# Side-chain replacements in a minibinder against an Rrf2 family regulator

How does a small helical protein cover a hydrophobic surface while accommodating the charges and backbone groups around it? That was the problem posed by this site on an Rrf2 family transcriptional regulator from Ignavibacteriota, where aromatic and aliphatic side chains lay among acids and arginines. Every structure and binding outcome here came from computation, and none was measured.

Target sequence: MRVLSNACEYAIRALVYIVASKGDRDYLPVRHIADQLDISSHFLAKIVQLLAAEGILNSYRGPNGGVNLARSPENITLMEVVSAVDGEGLFHDCFIGLPECGEQNPCPLHKWWKQVRKEISGTLSKATLADLNSGAIDRFNLLNH

Starting minibinder, 65 residues: QSADEIVERMLRILRRALAKADGEFRGLLEQLIELIYIVFAANGGDERLAERFARAAEEIARFFQ

Here is the predicted structure of the unmutated complex.
Amino acid sequence: MRVLSNACEYAIRALVYIVASKGDRDYLPVRHIADQLDISSHFLAKIVQLLAAEGILNSYRGPNGGVNLARSPENITLMEVVSAVDGEGLFHDCFIGLPECGEQNPCPLHKWWKQVRKEISGTLSKATLADLNSGAIDRFNLLNH
Amino acid sequence: QSADEIVERMLRILRRALAKADGEFRGLLEQLIELIYIVFAANGGDERLAERFARAAEEIARFFQ
């Protein structure tokens, strides 16, 4: 069990970079984005496939290809991004991964995690890529990890 | 207190808990911290949200006393 995978973290960072780069080019090469994030192009390409499958990115093949947003940033929620990459586990799974954990057999962290993930889920469902502003991006190091 | 100050207090609490954690649980706390960065990057200035997360951070920190 996990809270937020590395793939999901880099998916959000890639999308933030793409939004910040809007207007520079019709498409951004995957290699260019991967270089900016200091990750392999192969790893990022897998993330791109997941995001494209959910209608978040367009992906274009060829030497002049790359990615762009399939929808306006204000129409892409952070919840959509998390679900596309990590699935629904964040919203249902025990924090420490105990298979029997739940309302009937709670681990010591069950009540705490139930409340915390509800707050996270509610926030991510309302927040969009457009809500991530340059000051917050810099303060939380979202682009320069 | 401003939202930024509450978030910094929360992060100090979580980092102290992280220093005491090991194995898989340390990894889970690191992922939670990254998720909190993303949440507050999208919701900067929300003092009520920051205070709720700070209280949750205090609860998890007590677990590791």

The binder met the target mainly through helices 2 and 3. Each candidate carried one replacement and was compared with the baseline, meaning the best design up to that point.

## Ala41Ile

Replacing Ala41 in binder helix 2 with isoleucine was predicted to be deleterious. The alanine had rested against target Ala136 and Phe140, whereas the candidate could not be placed reliably on the target. A branched side chain may have been hard to fit in this starting interface, though there was no dependable structure to confirm it. The starting design remained the baseline.

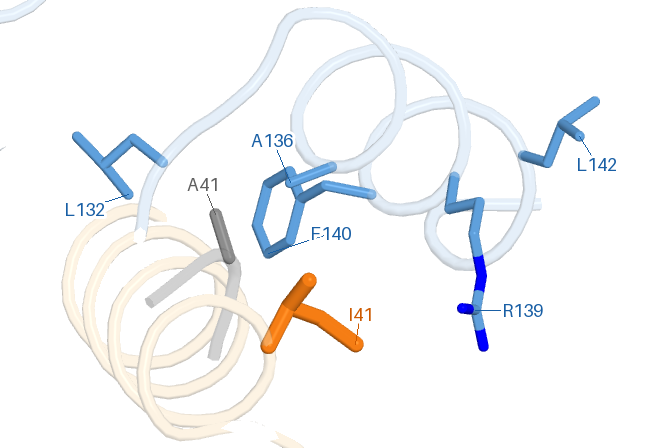
Ala41Ile, with the old side chain in gray, the new one in orange and target residues, including Ala136, Arg139 and Phe140, in blue. In every panel, a dashed line is a polar contact in that particular model; the text counts only contacts that most of the models share.

## Tyr37Arg

Tyr37Arg, also in helix 2, gave a better predicted binder. Tyrosine had lain against target Phe140, and arginine instead hydrogen-bonded to that residue's backbone. Its long, flexible side chain may have suited this edge of the site by bringing a donor within reach of a carbonyl.

Elsewhere, binder Asp4 gained packing against target Arg139, while binder Phe25 and Ala41 lost touch with target Leu109 and Ala136, respectively. Arg37 was carried forward.

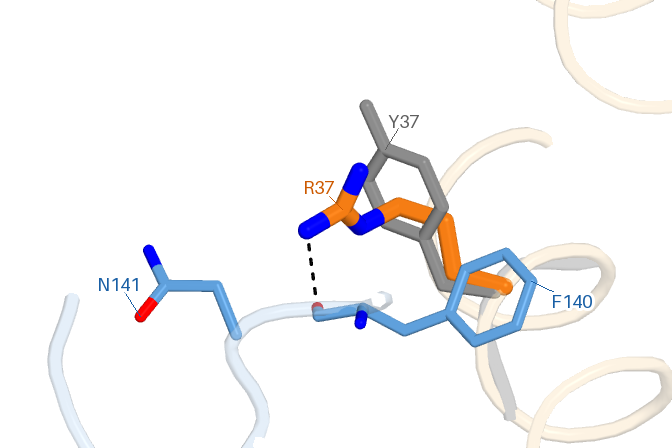
Tyr37Arg beside target Phe140 and Asn141.

## Ala56Tyr

In helix 3, Ala56Tyr was predicted to be strongly beneficial. Alanine had offered only a backbone hydrogen bond to target Trp112. Tyrosine preserved it, settled against target Val116 and Glu119, and hydrogen-bonded to Glu119.

A tyrosine ring can cover nonpolar surface, including the carbon stem of a glutamate, while its hydroxyl engages the carboxylate. That combination probably outweighed the packing lost between binder Asp4 and target Arg139 and between binder Glu34 and target Glu9. Tyr56 joined Arg37 in the baseline.

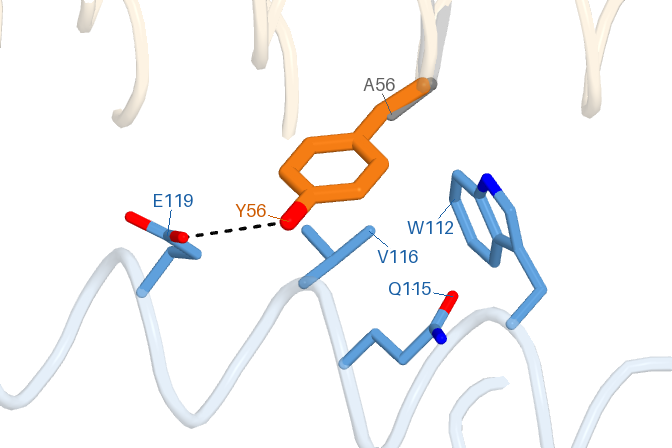
Ala56Tyr with target Trp112, Gln115, Val116 and Glu119.

## Phe63Ile

Phe63Ile, near the end of helix 3, was predicted to be neutral. Phenylalanine had touched target Pro108 and Leu109, and isoleucine reached only Leu109. Binder Ala42 also lost contact with target Leu132. A smaller hydrophobic group seemed sufficient here, but it offered no advantage and Phe63 stayed.

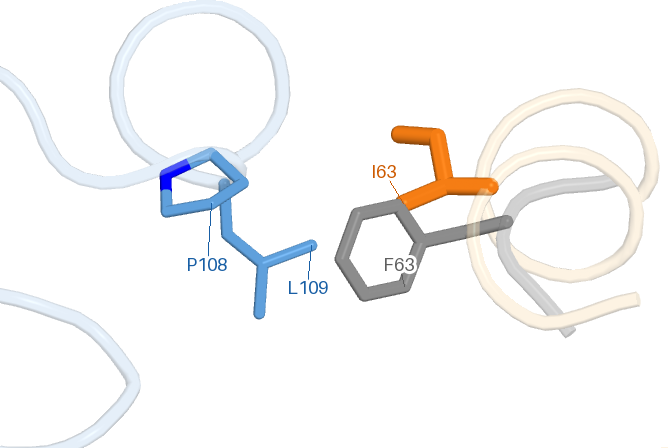
Phe63Ile next to target Pro108 and Leu109.

## Tyr56Lys

The Tyr56Lys candidate was a far poorer predicted binder. Tyrosine had covered target Val116 and bonded to Glu119, but with lysine no trustworthy binding arrangement emerged. Although a positive charge near a glutamate looks attractive, it apparently could not substitute for the broad ring and its hydroxyl. The baseline kept Tyr56.

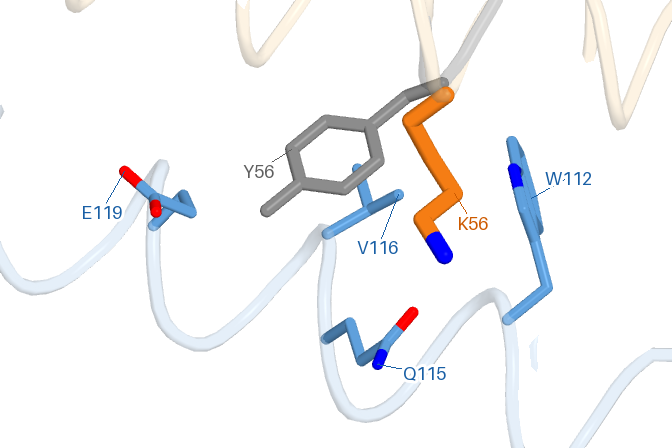
Tyr56Lys laid onto the earlier design's pose, near target Trp112, Val116 and Glu119.

## Arg37Ser

Predicted binding was essentially unchanged by Arg37Ser. In the baseline that now included Tyr56, this helix 2 arginine had no consistent partner, while serine sat against target Phe140.

Binder Glu34 gained contacts with target Cys8 and the Glu9 backbone, and binder Leu35 reached target Val82, but binder Gln31 lost its hold on target Val3 and Leu4. These shifts may have cancelled out. Arg37 was retained.

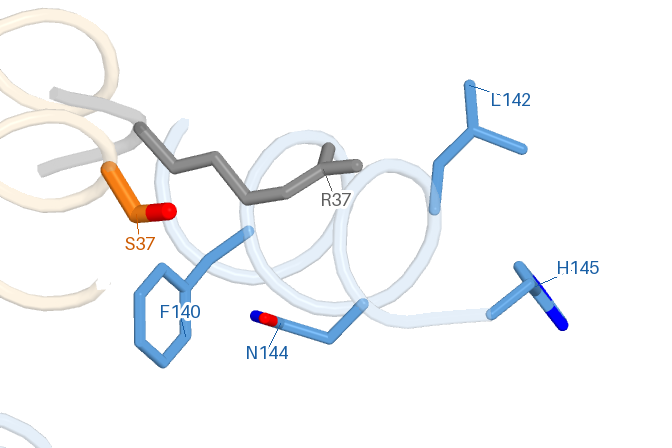
Arg37Ser among target Phe140, Leu142, Asn144 and His145.

## Phe53Lys

Phe53Lys in helix 3 was predicted to be strongly deleterious. The phenylalanine had leaned on target Glu119 and Ile120, and the lysine candidate yielded no reliable complex. A likely reason was the loss of nonpolar cover for Ile120, together with the cost of partly burying a charge. As at position 56, the nearby glutamate did not rescue lysine, and Phe53 stayed.

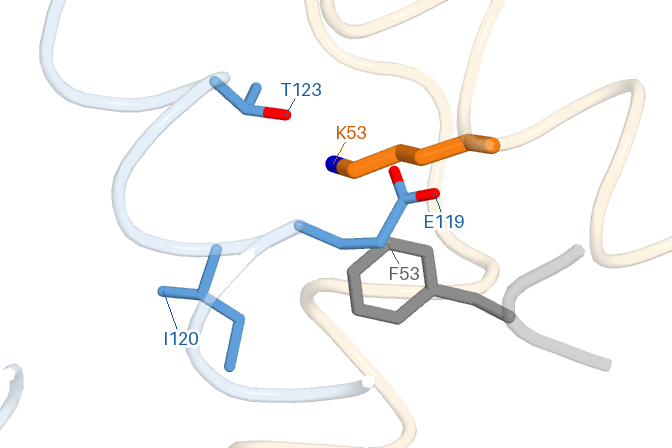
Phe53Lys superimposed on the earlier design's pose, with target Glu119, Ile120 and Thr123.

## Arg52Trp

A much poorer predicted binder resulted from Arg52Trp, one residue earlier in helix 3. Arginine had run alongside target Glu119 and formed a salt bridge with it. With tryptophan, the binder's placement became uncertain. The replacement both removed a charge and added rigid bulk, so either could have contributed. It was discarded.

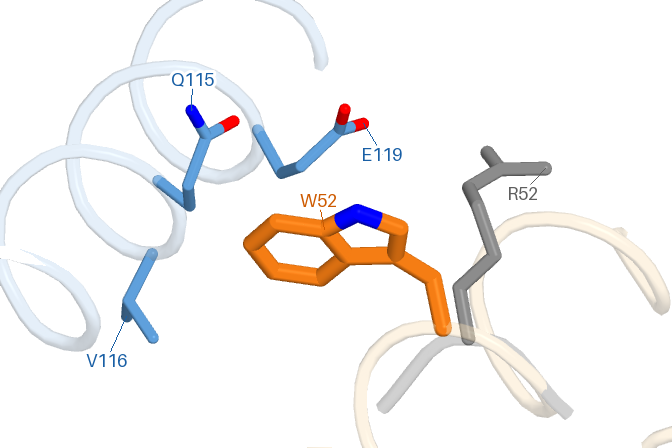
Arg52Trp near target Gln115, Val116 and Glu119.

## Leu28Asn

Leu28Asn in helix 2 was predicted to be beneficial. Leucine had contacted Phe95 and Ile96 in a target loop. Asparagine gave up Ile96, stayed against Phe95 and hydrogen-bonded to the Phe95 backbone. Loops often leave peptide groups available for bonding, which may explain why a short amide suited this hydrophobic neighborhood.

The surroundings shifted too. Binder Glu24 met target Gly97, binder Leu29 met Phe95, and binder Glu34 bonded to the target Glu9 backbone, while binder Gln31 released target Val3 and Leu4. Asn28 entered the baseline alongside Arg37 and Tyr56.

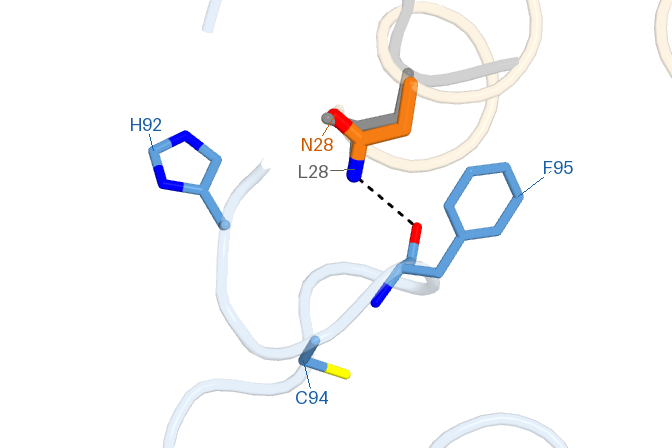
Leu28Asn with the old binder laid onto the new pose, beside target His92, Cys94 and Phe95.

## Gln31Arg

Changing Gln31 in helix 2 to arginine made no clear difference to predicted binding. Glutamine had hydrogen-bonded to target Asp86 and the Leu90 backbone and had touched Phe91. Arginine formed a salt bridge with Asp86 and lay against Asp86 and Leu90, while binder Leu35 lost contact with Phe91. One workable polar arrangement seemed to have replaced another, and Gln31 remained.

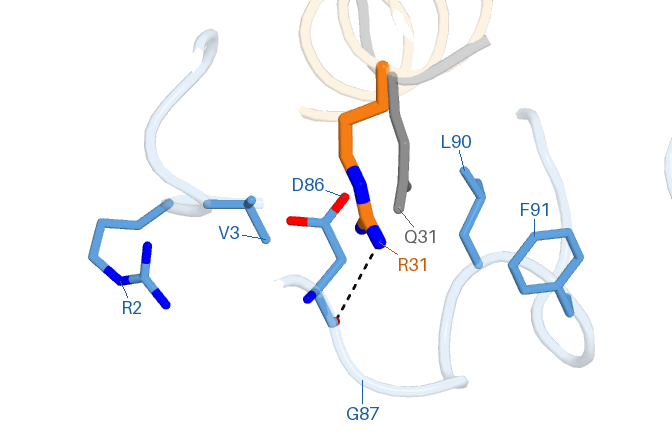
Gln31Arg with target Asp86, Leu90 and Phe91.

## Phe63Ile with Asn28 present

On the newer baseline, Phe63Ile was again neutral in the prediction. This time the phenylalanine had spanned target Ile96 and Leu109, and isoleucine once more held only Leu109. The repeat suggested that the ring's extra reach added little, and the baseline was unchanged.

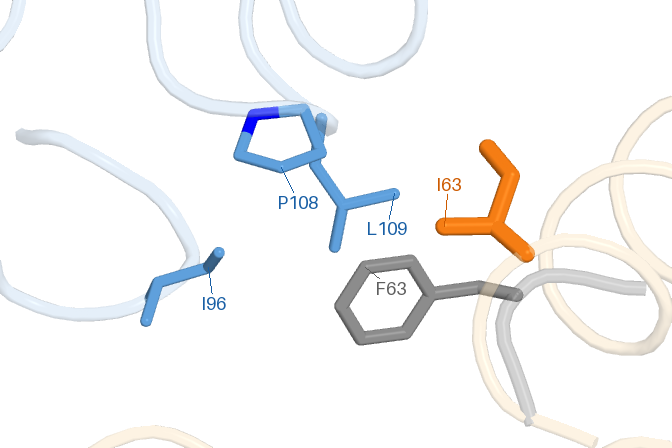
Phe63Ile alongside target Ile96, Pro108 and Leu109.

## Glu30Arg

The charge reversal Glu30Arg in helix 2 was predicted to be neutral. Glutamate had only grazed target Arg2, and arginine found no lasting partner. The position probably lay too far outside the interface for its charge to matter, so Glu30 stayed.

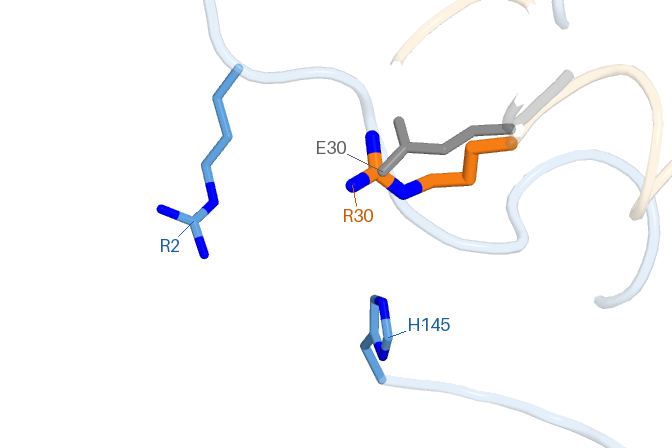
Glu30Arg with target Arg2 and His145.

## Ala41Ile with Asn28, Arg37 and Tyr56 present

Ala41Ile now gave a predicted binder on a par with the baseline. Alanine had touched only target Phe140, whereas isoleucine also reached Ala136 and Arg139. Contact with target Leu90 passed from binder Leu35 to Asn28.

The same replacement had been deleterious in the starting design, so its predicted effect depended on the rest of the binder. Perhaps the revised interface accommodated the bulk more easily, but no single earlier change could be credited. Ala41 was kept.

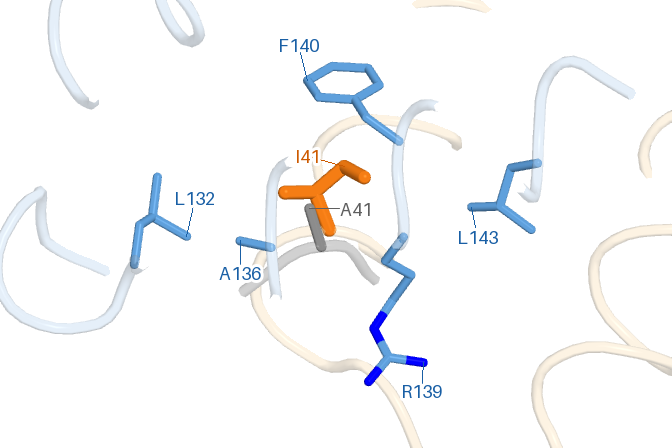
Ala41Ile among target Ala136, Arg139, Phe140 and Leu143.

## Glu24Gln

Glu24Gln, at the start of helix 2, left predicted binding about the same. Glutamate had hydrogen-bonded to target His92 and touched both His92 and Gly97. Glutamine retained only the Gly97 contact, while binder Phe25 regained target Leu109. The histidine bond appeared dispensable, possibly because water competes well for bonds at an interface rim. The replacement was not adopted.

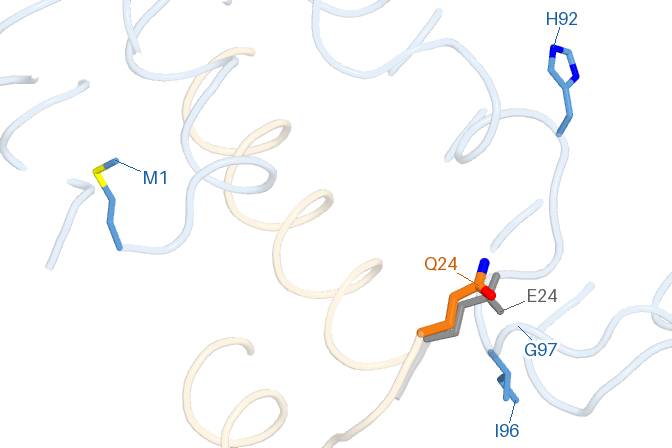
Glu24Gln near target His92, Ile96 and Gly97.

## Arg52Ile

Arg52Ile in helix 3 produced a poorer predicted binder. Isoleucine still touched target Glu119 but could not form arginine's salt bridge, and the hydrogen bond from binder Tyr56 to Glu119 disappeared as well. Together with the tryptophan result, this suggested that Arg52 supplied a useful charge and perhaps held the glutamate in position for Tyr56. Arginine stayed.

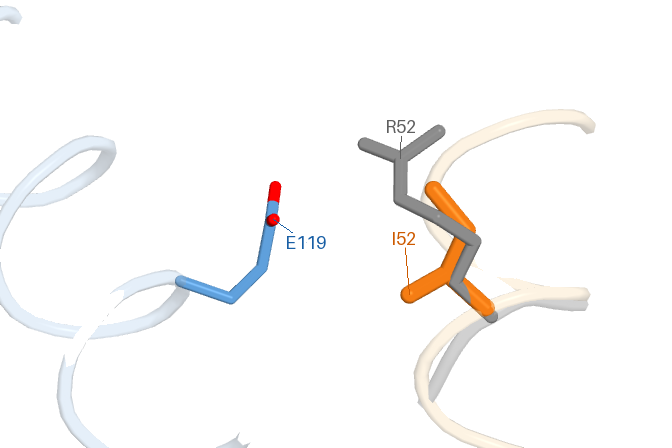
Arg52Ile opposite target Glu119.

## Glu24Asp

Shortening binder Glu24 to aspartate was predicted to be neutral. The side chain lost its contacts with target His92 and Gly97 and touched Met1 instead. As with glutamine, losing the histidine bond carried no evident cost, which pointed to a tolerant position. The baseline retained Glu24.

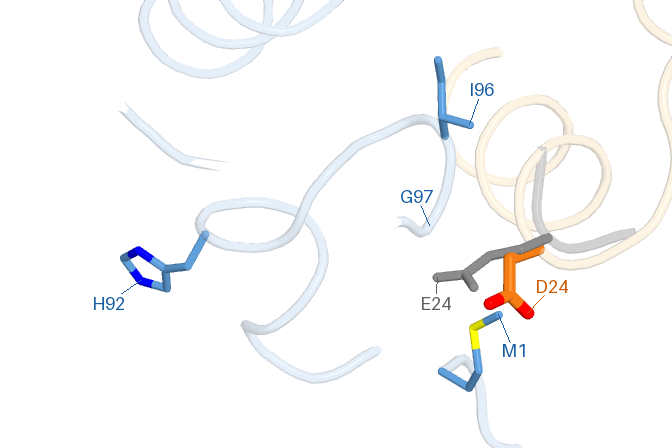
Glu24Asp with target Met1, His92 and Gly97.

## Gln31Glu

The Gln31Glu candidate was neither a better nor a poorer predicted binder. Glutamine's hydrogen bonds to target Asp86 and Leu90 gave way to simple contact with Leu90, with the new negative charge close to Asp86. Binder Arg37 gained a bond to the target Leu143 backbone, but the contacts did not clearly explain why the like charges were tolerated. Gln31 was kept.

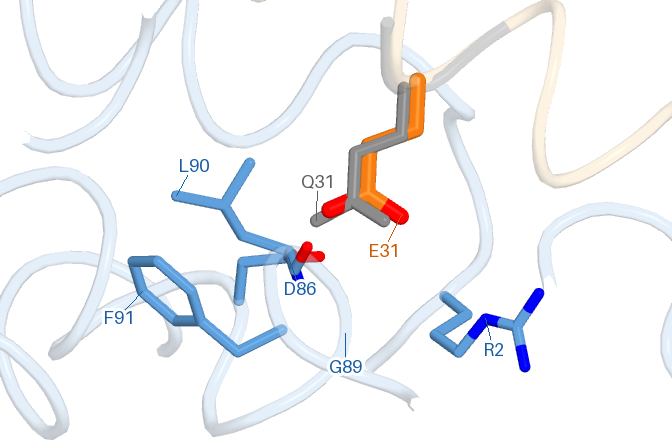
Gln31Glu beside target Arg2, Asp86, Leu90 and Phe91.

## Arg37Ala

Trimming Arg37 in helix 2 to alanine was predicted to be neutral. In this baseline, arginine had formed a salt bridge with target Glu9, bonded to the Phe140 backbone and rested against Phe140, Leu143 and Asn144. Alanine kept only the packing against Phe140.

Arginine had also sat near target Arg13, so repulsion and the cost of immobilizing a long side chain may have offset its interactions. Since serine had matched it too, the earlier gain may have owed as much to removing tyrosine as to adding arginine. Arg37 remained.

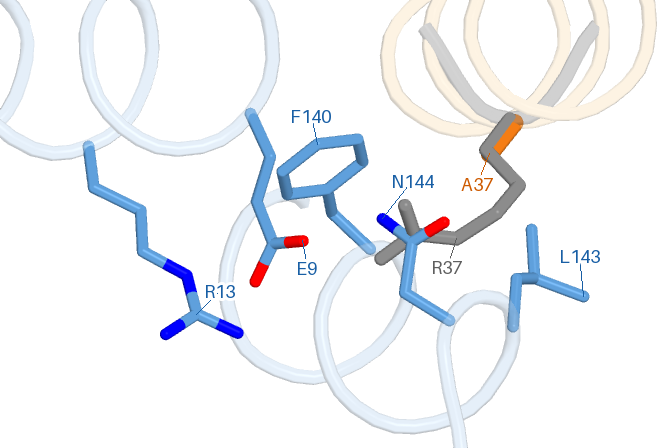
Arg37Ala with target Glu9, Arg13, Phe140, Leu143 and Asn144.

## The final design: Leu28Asn, Tyr37Arg and Ala56Tyr

The best design overall carried these three replacements and was a far better predicted binder than the start, with a confidently modelled interface.

Final sequence: QSADEIVERMLRILRRALAKADGEFRGNLEQLIELIRIVFAANGGDERLAERFARYAEEIARFFQ

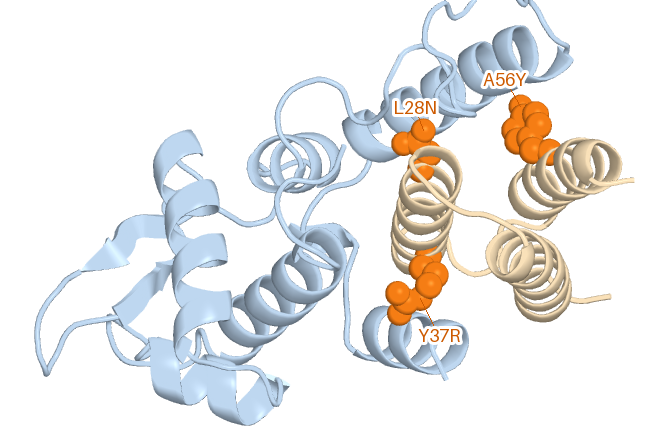
The whole final complex, with the target in pale blue, the binder in pale orange and side chains that differ from the start as orange spheres.

## What the predictions favored for this target

The clearest preferences lay in binder helix 3, facing target Val116, Glu119 and Ile120. The predictions favored a salt-bridging arginine at 52, a hydrophobic ring at 53 and a tyrosine at 56 that combined packing with a hydrogen bond. In helix 2, they favored a short amide at 28 that could bond to the target Phe95 backbone.

Binder Phe25, Leu32, Leu35, Ile38, Val39 and Ile60 supplied much of the remaining modelled hydrophobic contact, although none was varied. Positions 24, 30 and 31 tolerated the polar alternatives tried, and 63 accepted a smaller hydrophobic residue. At 37, arginine was preferred to tyrosine, with serine and alanine each matching arginine.

The predictions argued against lysine at 53 or 56 and against exchanging Arg52 for a hydrophobic residue. They also gave no reason to enlarge Ala41, where isoleucine added contacts in one background but was at best neutral.